Interviewer: The target is an ASCH domain-containing protein from Cyanophyceae.

Target sequence: MRIISLHQPWALLVAMNLKRFETRSWATPYRGKLAIHAAKRSVDSDGFLLIRKAFELDGRDFQQEQGWVEGLQFGCILAIADLTDCLLMESHPKIGAYYVEQNITLHAQGKPNAIIIETASDLERAVGDWRPGRYAWKLENIRPIANPIYYRGRQGLTIIREPMVVQQIEEQLALTDRIEQQLQAIKEAV

Starting minibinder: KLNEKDKEIFERFMEKNLKSLIDDFLDFLEDSEEDGFDEDELEDYLQDFKDFFKDYDRKMKLFDQ

Co-folded model of the target and the binder:
Amino acid sequence: MRIISLHQPWALLVAMNLKRFETRSWATPYRGKLAIHAAKRSVDSDGFLLIRKAFELDGRDFQQEQGWVEGLQFGCILAIADLTDCLLMESHPKIGAYYVEQNITLHAQGKPNAIIIETASDLERAVGDWRPGRYAWKLENIRPIANPIYYRGRQGLTIIREPMVVQQIEEQLALTDRIEQQLQAIKEAV
Amino acid sequence: KLNEKDKEIFERFMEKNLKSLIDDFLDFLEDSEEDGFDEDELEDYLQDFKDFFKDYDRKMKLFDQ
């Protein structure tokens, strides 16, 4: 399982499904499970304003939904995502917006790609660095971890080599799945 | 705009950040006991604490307007 470290509040925003693209200056051919790690470094009050803006852009009630404060954690794995695509950021004169070509892996293998034009939403633009020549790492199926797994972060895209850390992740995900299944069964019985 | 209702949420947010900064500094002190003291890194931590409290004080004044 691979892992990437983000500073807060961006790690939190990913865990809350408010940030669905990780924006980087470099691409990766990796596809699969990606642990989202919150860096240990604290964040300033500009991070608070960013969270509030993300709520506003997503239409969430910032005053009523305060549970995110408990999820603001540092030096730990917060969530598991599926890294499903790595897209080059472009800007097109006729469209007037940033768009992303599909699938750098197919392009790097010399296969022609269909150009897929996706524009970054106002929310994604607020929580990411969307400039031509950068890469959008598409994150899907975000699975938050209820009990943080403390882990020393590293630069770049690295591999979790500790078997006990991988086991803890799998146990947390299995626990979350059981809880969600129980809650769904209760809702359907009512 | 910042409003009074955000003040309690902001205070809880900043408390979480302060705890993280303290924990990181304590780890630095533990590493320094074994590996030797790095004065440049200490200066960076001291600056981070100064910046945190300066930022907190500035933002709290905006809530009181």
């Amino acid at each position: 399982m691979r892992i990437i470290s983000l500073h807060q509040p961006w790690a939190l925003l990913v865990a809350m499904n408010l940030k669905r693209f990780e924006t980087r200056s470099w691409a990766t051919p990796y596809r699969g499970k990606l642990a989202i790690h919150a860096a240990k470094r604290s964040v300033d009050s500009d991070g608070f304003l960013l969270i509030r803006k993300a709520f506003e852009l997503d239409g969430r009630d910032f005053q009523q939904e305060q549970g995110w404060v408990e999820g603001l954690q540092f030096g730990c794995i917060l969530a598991i995502a599926d890294l499903t695509d790595c897209l080059l950021m472009e800007s097109h004169p006729k469209i007037g917006a940033y768009y992303v070509e599909q699938n750098i892996t197919l392009h790097a293998q010399g296969k022609p790609n269909a150009i897929i034009i996706e524009t970054a939403s106002d929310l994604e633009r607020a929580v990411g660095d969307w400039r031509p020549g950068r890469y959008a790492w598409k994150l899907e199926n975000i699975r938050p971890i209820a009990n943080p797994i403390y882990y020393r972060g590293r630069q770049g895209l690295t591999i979790i080599r500790e078997p006990m850390v991988v086991q803890q992740i799998e146990e947390q995900l299995a626990l979350t799945d059981r809880i969600e299944q129980q809650l769904q069964a209760i809702k359907e019985a009512v | 705009k910042l409003n009074e209702k955000d003040k309690e949420i902001f205070e809880r947010f900043m408390e979480k950040n302060l705890k993280s900064l303290i924990d990181d500094f304590l780890d630095f002190l533990e590493d320094s006991e074994e590996d030797g003291f790095d004065e440049d890194e200490l200066e960076d931590y001291l600056q981070d604490f100064k910046d945190f409290f300066k930022d907190y004080d500035r933002k709290m004044k905006l809530f009181d307007q």

Every structure and effect on binding here is predicted by computer rather than measured.

The first step changes the binder's isoleucine 9 to glutamate, phenylalanine 10 to leucine and phenylalanine 13 to tyrosine. What happens?

Designer: A large predicted loss, with no reliable placement on the target. All three original residues sit on the first helix and touch target Phe48. Putting a charge into that greasy patch is probably costly, though the changes aren't separated. The starting design remains our reference, the best so far.

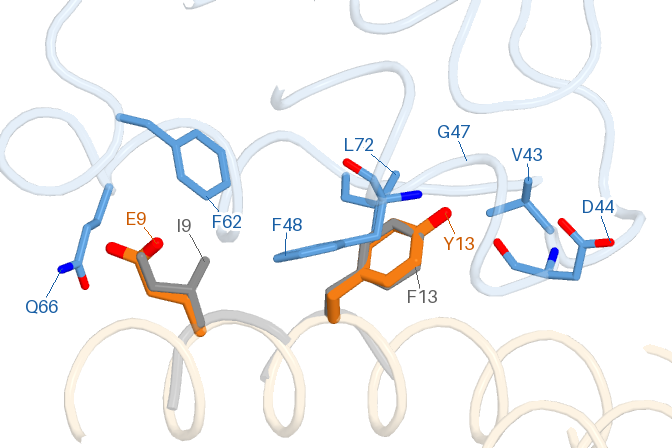
Phenylalanine 13 to tyrosine and isoleucine 9 to glutamate, overlaid on the earlier pose, with old side chains gray, new ones orange and target residues, including Phe48 and Phe62, blue. Only one of the repeated predictions is pictured each time, with dashes for its possible hydrogen bonds; a bond that most other predictions lack is treated as absent in the text.

Interviewer: What about asparagine 17 to valine with aspartate 48 to tryptophan?

Designer: Predicted affinity rises sharply, making this the reference. Val17 gives up a hydrogen bond to the backbone of target Val43 but still rests against that residue, and binder Ser20 gains a hydrogen bond to target Ser42. Binder position 48, on the second helix, has no lasting target contact either way. The contacts don't explain so large a gain, or which change supplies it.

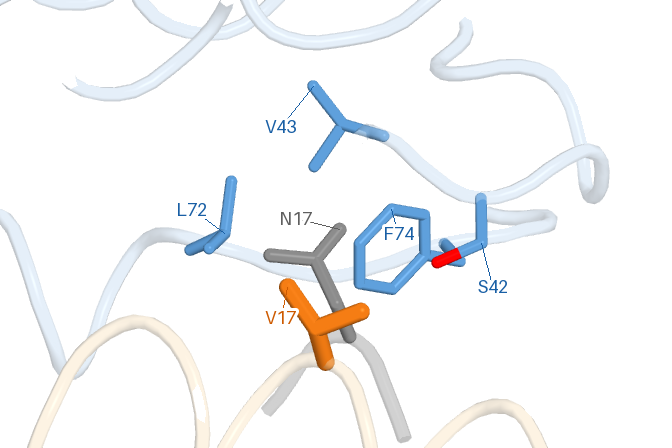
Asparagine 17 to valine, beside target Ser42 and Val43.

Interviewer: And phenylalanine 13 to isoleucine?

Designer: Far less likely to bind, by the model, and no dependable pose emerges. The ring nestles among target Val43, Phe48, Ile51, Trp68 and Leu72. Isoleucine is also hydrophobic, but its shorter, branched shape presumably fills that pocket poorly.

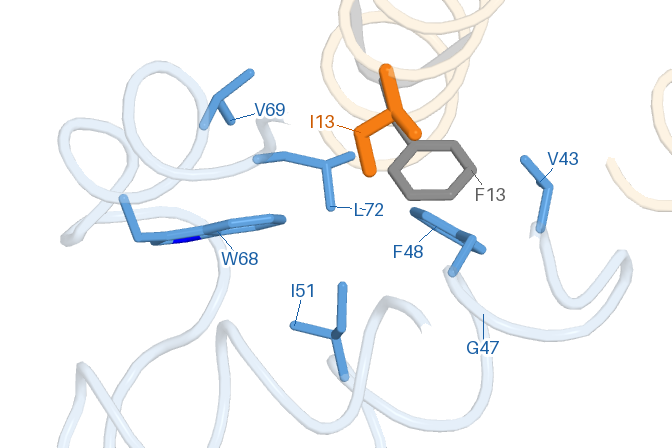
Phenylalanine 13 to isoleucine, among target Phe48, Trp68 and Leu72.

Interviewer: Next come leucine 2 to isoleucine, phenylalanine 13 to leucine and aspartate 24 to glutamate.

Designer: Together they are predicted to be very harmful, leaving the binder's position uncertain. In the reference, Leu2 touches target Leu49 and Asp24 forms a salt bridge with target Lys40. Those two changes are conservative, so losing the Phe13 ring is my main suspect.

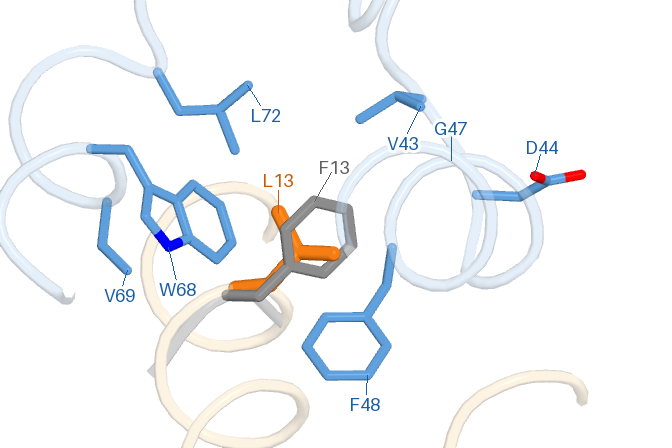
Phenylalanine 13 to leucine, overlaid on the earlier pose near target Val43, Phe48 and Trp68.

Interviewer: How does lysine 16 to phenylalanine fare?

Designer: Predicted affinity falls steeply, with no trustworthy complex. Lys16 lies along target Val69 and Leu72 and pairs its charge with target Glu70. A rigid, uncharged ring cannot make that salt bridge and may fit badly where a flexible chain lies.

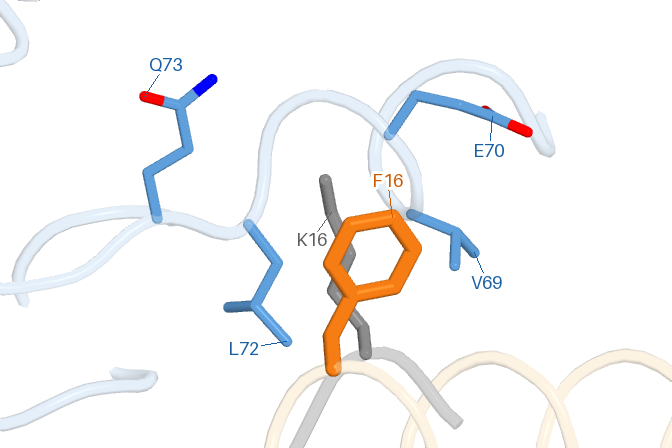
Lysine 16 to phenylalanine, by target Val69, Glu70 and Leu72.

Interviewer: Take valine 17 to histidine with lysine 59 to arginine.

Designer: Another large predicted loss without a settled pose. Val17 touches target Val43, while Lys59, on the second helix, hydrogen bonds to target Ser45 and pairs with target Asp46. Arginine keeps the charge, so crowding by histidine is plausible, but either change could be responsible.

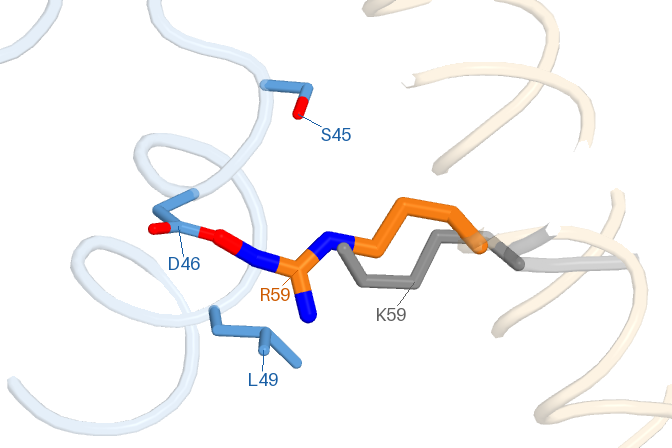
Lysine 59 to arginine, near target Ser45, Asp46 and Leu49.

Interviewer: What does lysine 59 to methionine do?

Designer: It is predicted to be helpful, and joins the reference. The hydrogen bond and salt bridge go, but Met59 stays against target Ser45 and reaches target Leu49, while binder Arg58 picks up a hydrogen bond to that serine. Nonpolar packing may suit this spot once a neighbour supplies the polar contact.

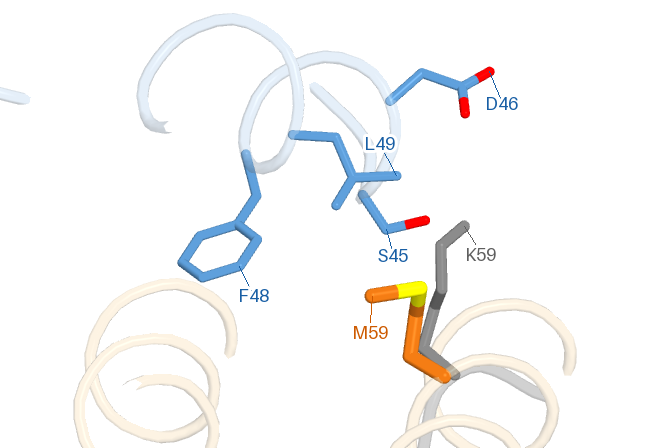
Lysine 59 to methionine, with target Ser45, Asp46 and Leu49.

Interviewer: And leucine 2 to phenylalanine?

Designer: It is predicted to be harmless but no better, so leucine stays. In the binder's opening loop, Leu2 now leans on target Arg52. The ring keeps that contact and adds target Leu49, while binder Asp6 loses touch with target Phe62. These effects may cancel.

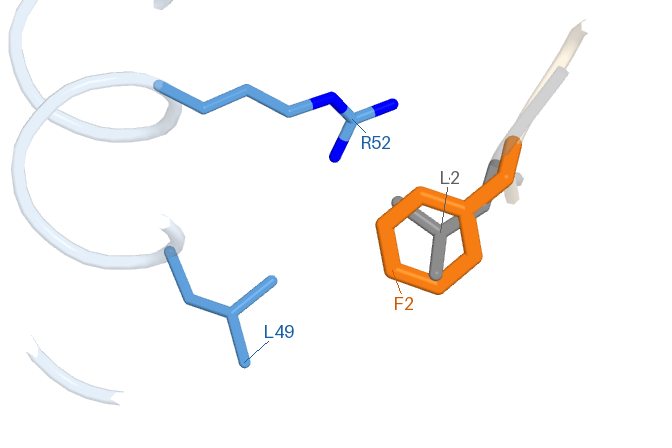
Leucine 2 to phenylalanine, beside target Leu49 and Arg52.

Interviewer: Suppose we combine aspartate 6 to asparagine, isoleucine 9 to arginine and lysine 16 to glutamine.

Designer: By the model, that is much less likely to bind, and its placement is unreliable. Neutralizing Asp6 and Lys16 removes the charged partners of target Arg52 and Glu70. Arginine also brings a charge to where Ile9 meets target Phe48, Phe62 and Trp68. Any of these could hurt.

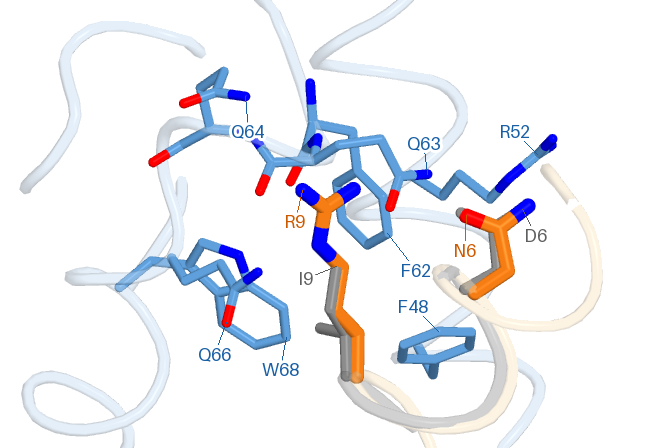
Isoleucine 9 to arginine and aspartate 6 to asparagine, overlaid on the earlier pose by target Phe48, Arg52 and Phe62.

Interviewer: What comes of phenylalanine 10 to valine, phenylalanine 13 to tyrosine and leucine 21 to phenylalanine?

Designer: A heavy predicted loss, with no clear binding arrangement. Valine offers less surface to cover target Ser45 and Phe48, tyrosine adds a hydroxyl in a largely nonpolar pocket, and binder position 21 grows beside target Ser42. Both steps containing Tyr13 fare badly, but neither isolates it.

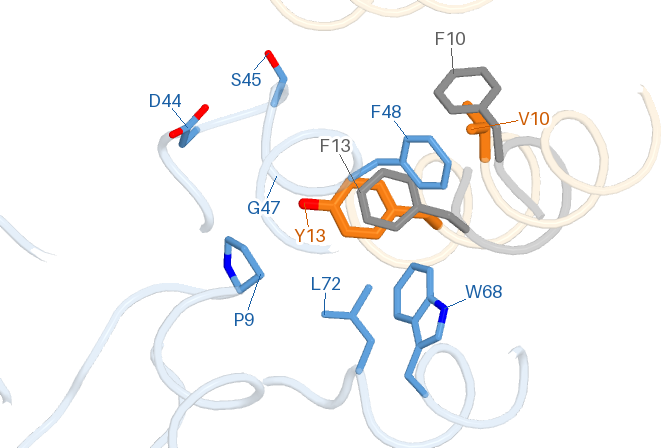
Phenylalanine 13 to tyrosine and phenylalanine 10 to valine, near target Ser45, Phe48 and Trp68.

Interviewer: How about phenylalanine 13 to histidine alone?

Designer: Predicted affinity falls a long way. His13 still touches target Phe48, Trp68 and Leu72 but lets go of target Val43 and Asp44, and new contacts elsewhere don't compensate. A smaller, more polar ring seems insufficient, which suggests that both size and hydrophobicity matter.

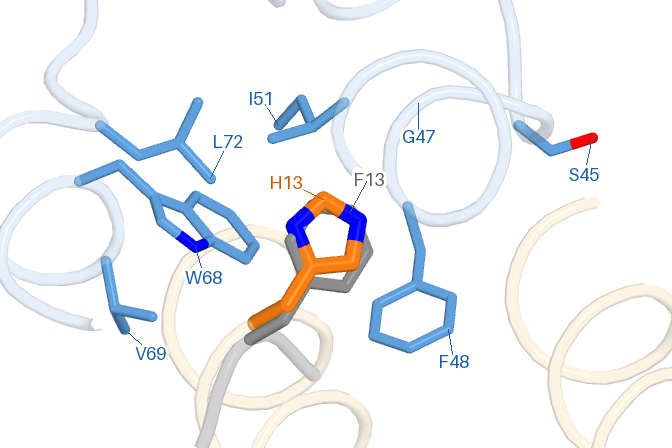
Phenylalanine 13 to histidine, among target Phe48, Trp68 and Leu72.

Interviewer: Now isoleucine 9 to tryptophan, valine 17 to tryptophan and aspartate 24 to alanine.

Designer: That step is predicted to be very harmful and yields no convincing pose. Ile9 is already closely surrounded, and Val17 grazes target Ser42, Val43 and Leu72, so two bulky rings may lack room. Alanine also forfeits the salt bridge to target Lys40.

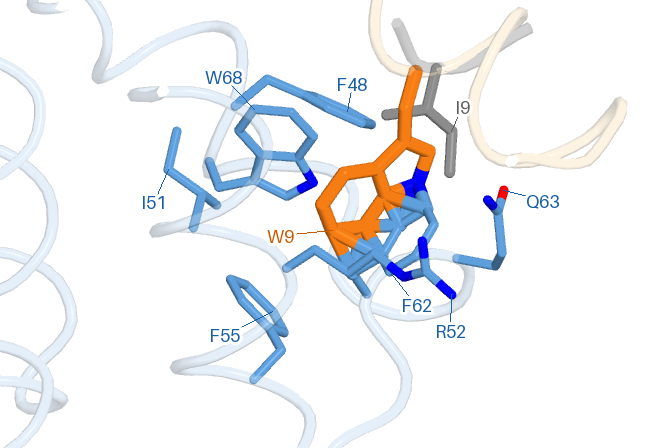
Isoleucine 9 to tryptophan, by target Phe48, Phe62 and Trp68.

Interviewer: And isoleucine 9 to phenylalanine?

Designer: A large predicted loss, although the ring meets the same target residues: Phe48, Phe62, Gln63, Gln66 and Trp68. Nearby, binder Arg12 loses its hydrogen bond to target Gln66, and binder Asp6 parts from target Phe62. Extra bulk may disturb the fit, but the contacts only partly explain the drop.

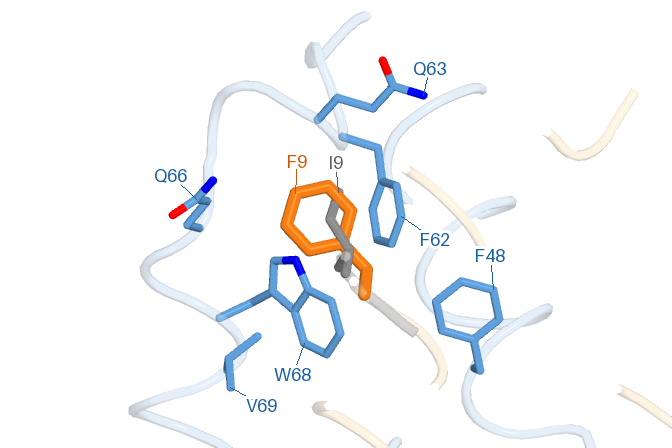
Isoleucine 9 to phenylalanine, with target Phe48, Phe62 and Gln66.

Interviewer: What follows from asparagine 3 to aspartate, glutamate 11 to isoleucine and tyrosine 56 to phenylalanine?

Designer: A predicted gain, and all three enter the reference. Asn3, in the opening loop, only brushes target Gln63, whereas Asp3 hydrogen bonds to it, a carboxylate being a good acceptor. Binder positions 11 and 56 make no persistent target contact before or after, though they might affect the helices they sit in. No single change can claim the credit.

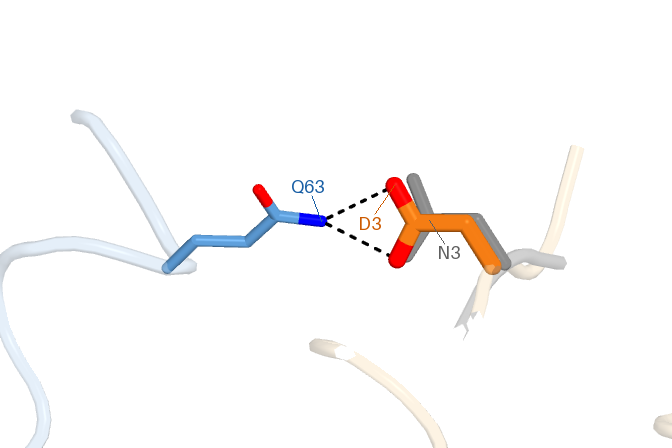
Asparagine 3 to aspartate, beside target Gln63.

Interviewer: Consider arginine 12 to lysine, valine 17 to serine and lysine 50 to aspartate.

Designer: Predicted affinity holds about level, so the reference stands. Lys12 loses arginine's hydrogen bond to target Gln66 and salt bridge to target Glu70. Perhaps in compensation, binder Lys16 pairs with that glutamate and Ser17 bonds to the backbone of target Val43. Binder position 50 has no steady contact in either form.

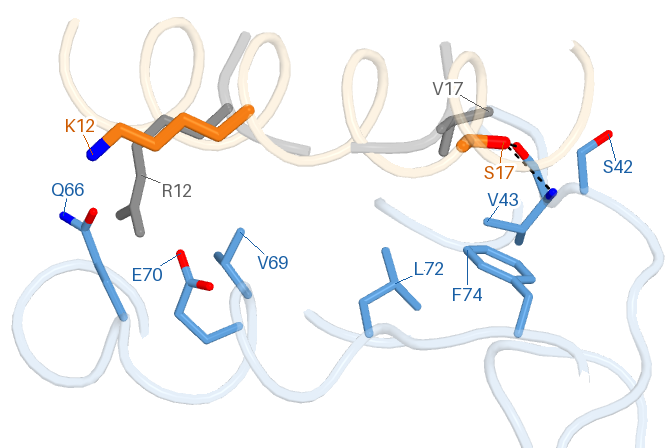
Arginine 12 to lysine and valine 17 to serine, near target Val43, Gln66 and Glu70.

Interviewer: And valine 17 to tyrosine with aspartate 24 to tryptophan?

Designer: Less likely to bind, by the model. Both rings reach target Phe74, but the salt bridge to target Lys40 gives way to simple packing, and binder Phe13 loses contact with target Asp44. The added surface apparently doesn't repay those losses.

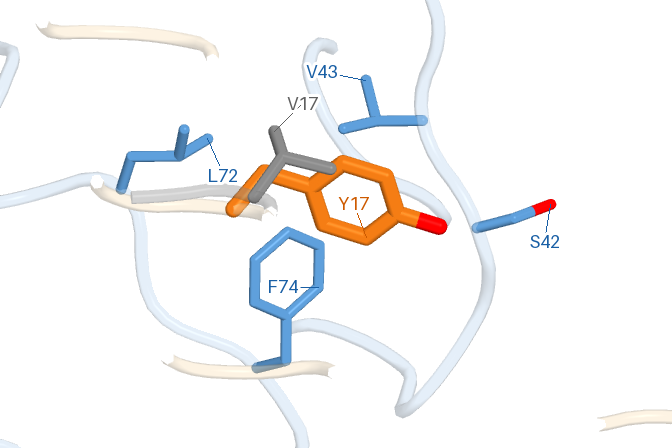
Valine 17 to tyrosine, by target Ser42, Val43 and Phe74.

Interviewer: Which design comes out best overall?

Designer: The one carrying asparagine 3 to aspartate, glutamate 11 to isoleucine, asparagine 17 to valine, aspartate 48 to tryptophan, tyrosine 56 to phenylalanine and lysine 59 to methionine. It shows a large predicted gain over the start, with a confidently modelled interface.

Final sequence: KLDEKDKEIFIRFMEKVLKSLIDDFLDFLEDSEEDGFDEDELEDYLQWFKDFFKDFDRMMKLFDQ

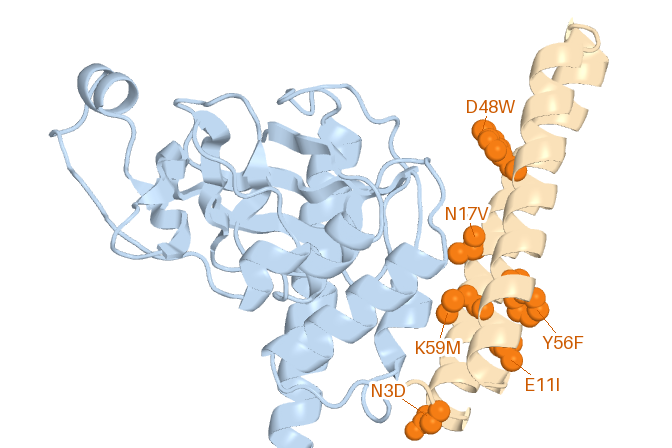
The final complex, with the target pale blue, the binder pale orange and side chains that differ from the start as orange spheres.

Interviewer: So what does this target want from a binder?

Designer: The predictions favor a closely fitted hydrophobic core of binder Ile9, Phe10 and Phe13 around target Phe48. Position 13 prefers phenylalanine to every alternative tried, and position 9 prefers isoleucine. Phe10 changes only alongside others, so its case is weaker.

Around that core, the favored design pairs Asp6 with target Arg52, Arg12 with target Glu70 and Asp24 with target Lys40. Binder Asp3 hydrogen bonds to target Gln63, binder Asp55 and Arg58 do so to target Ser45, and nonpolar Met59 lies against target Leu49. Binder position 17 seems best kept small, as valine or serine, though that rests on combined changes.

The predictions argue against bulk or charge at binder position 9, smaller or more polar residues at 13, phenylalanine in place of lysine at 16, and probably rings at 17.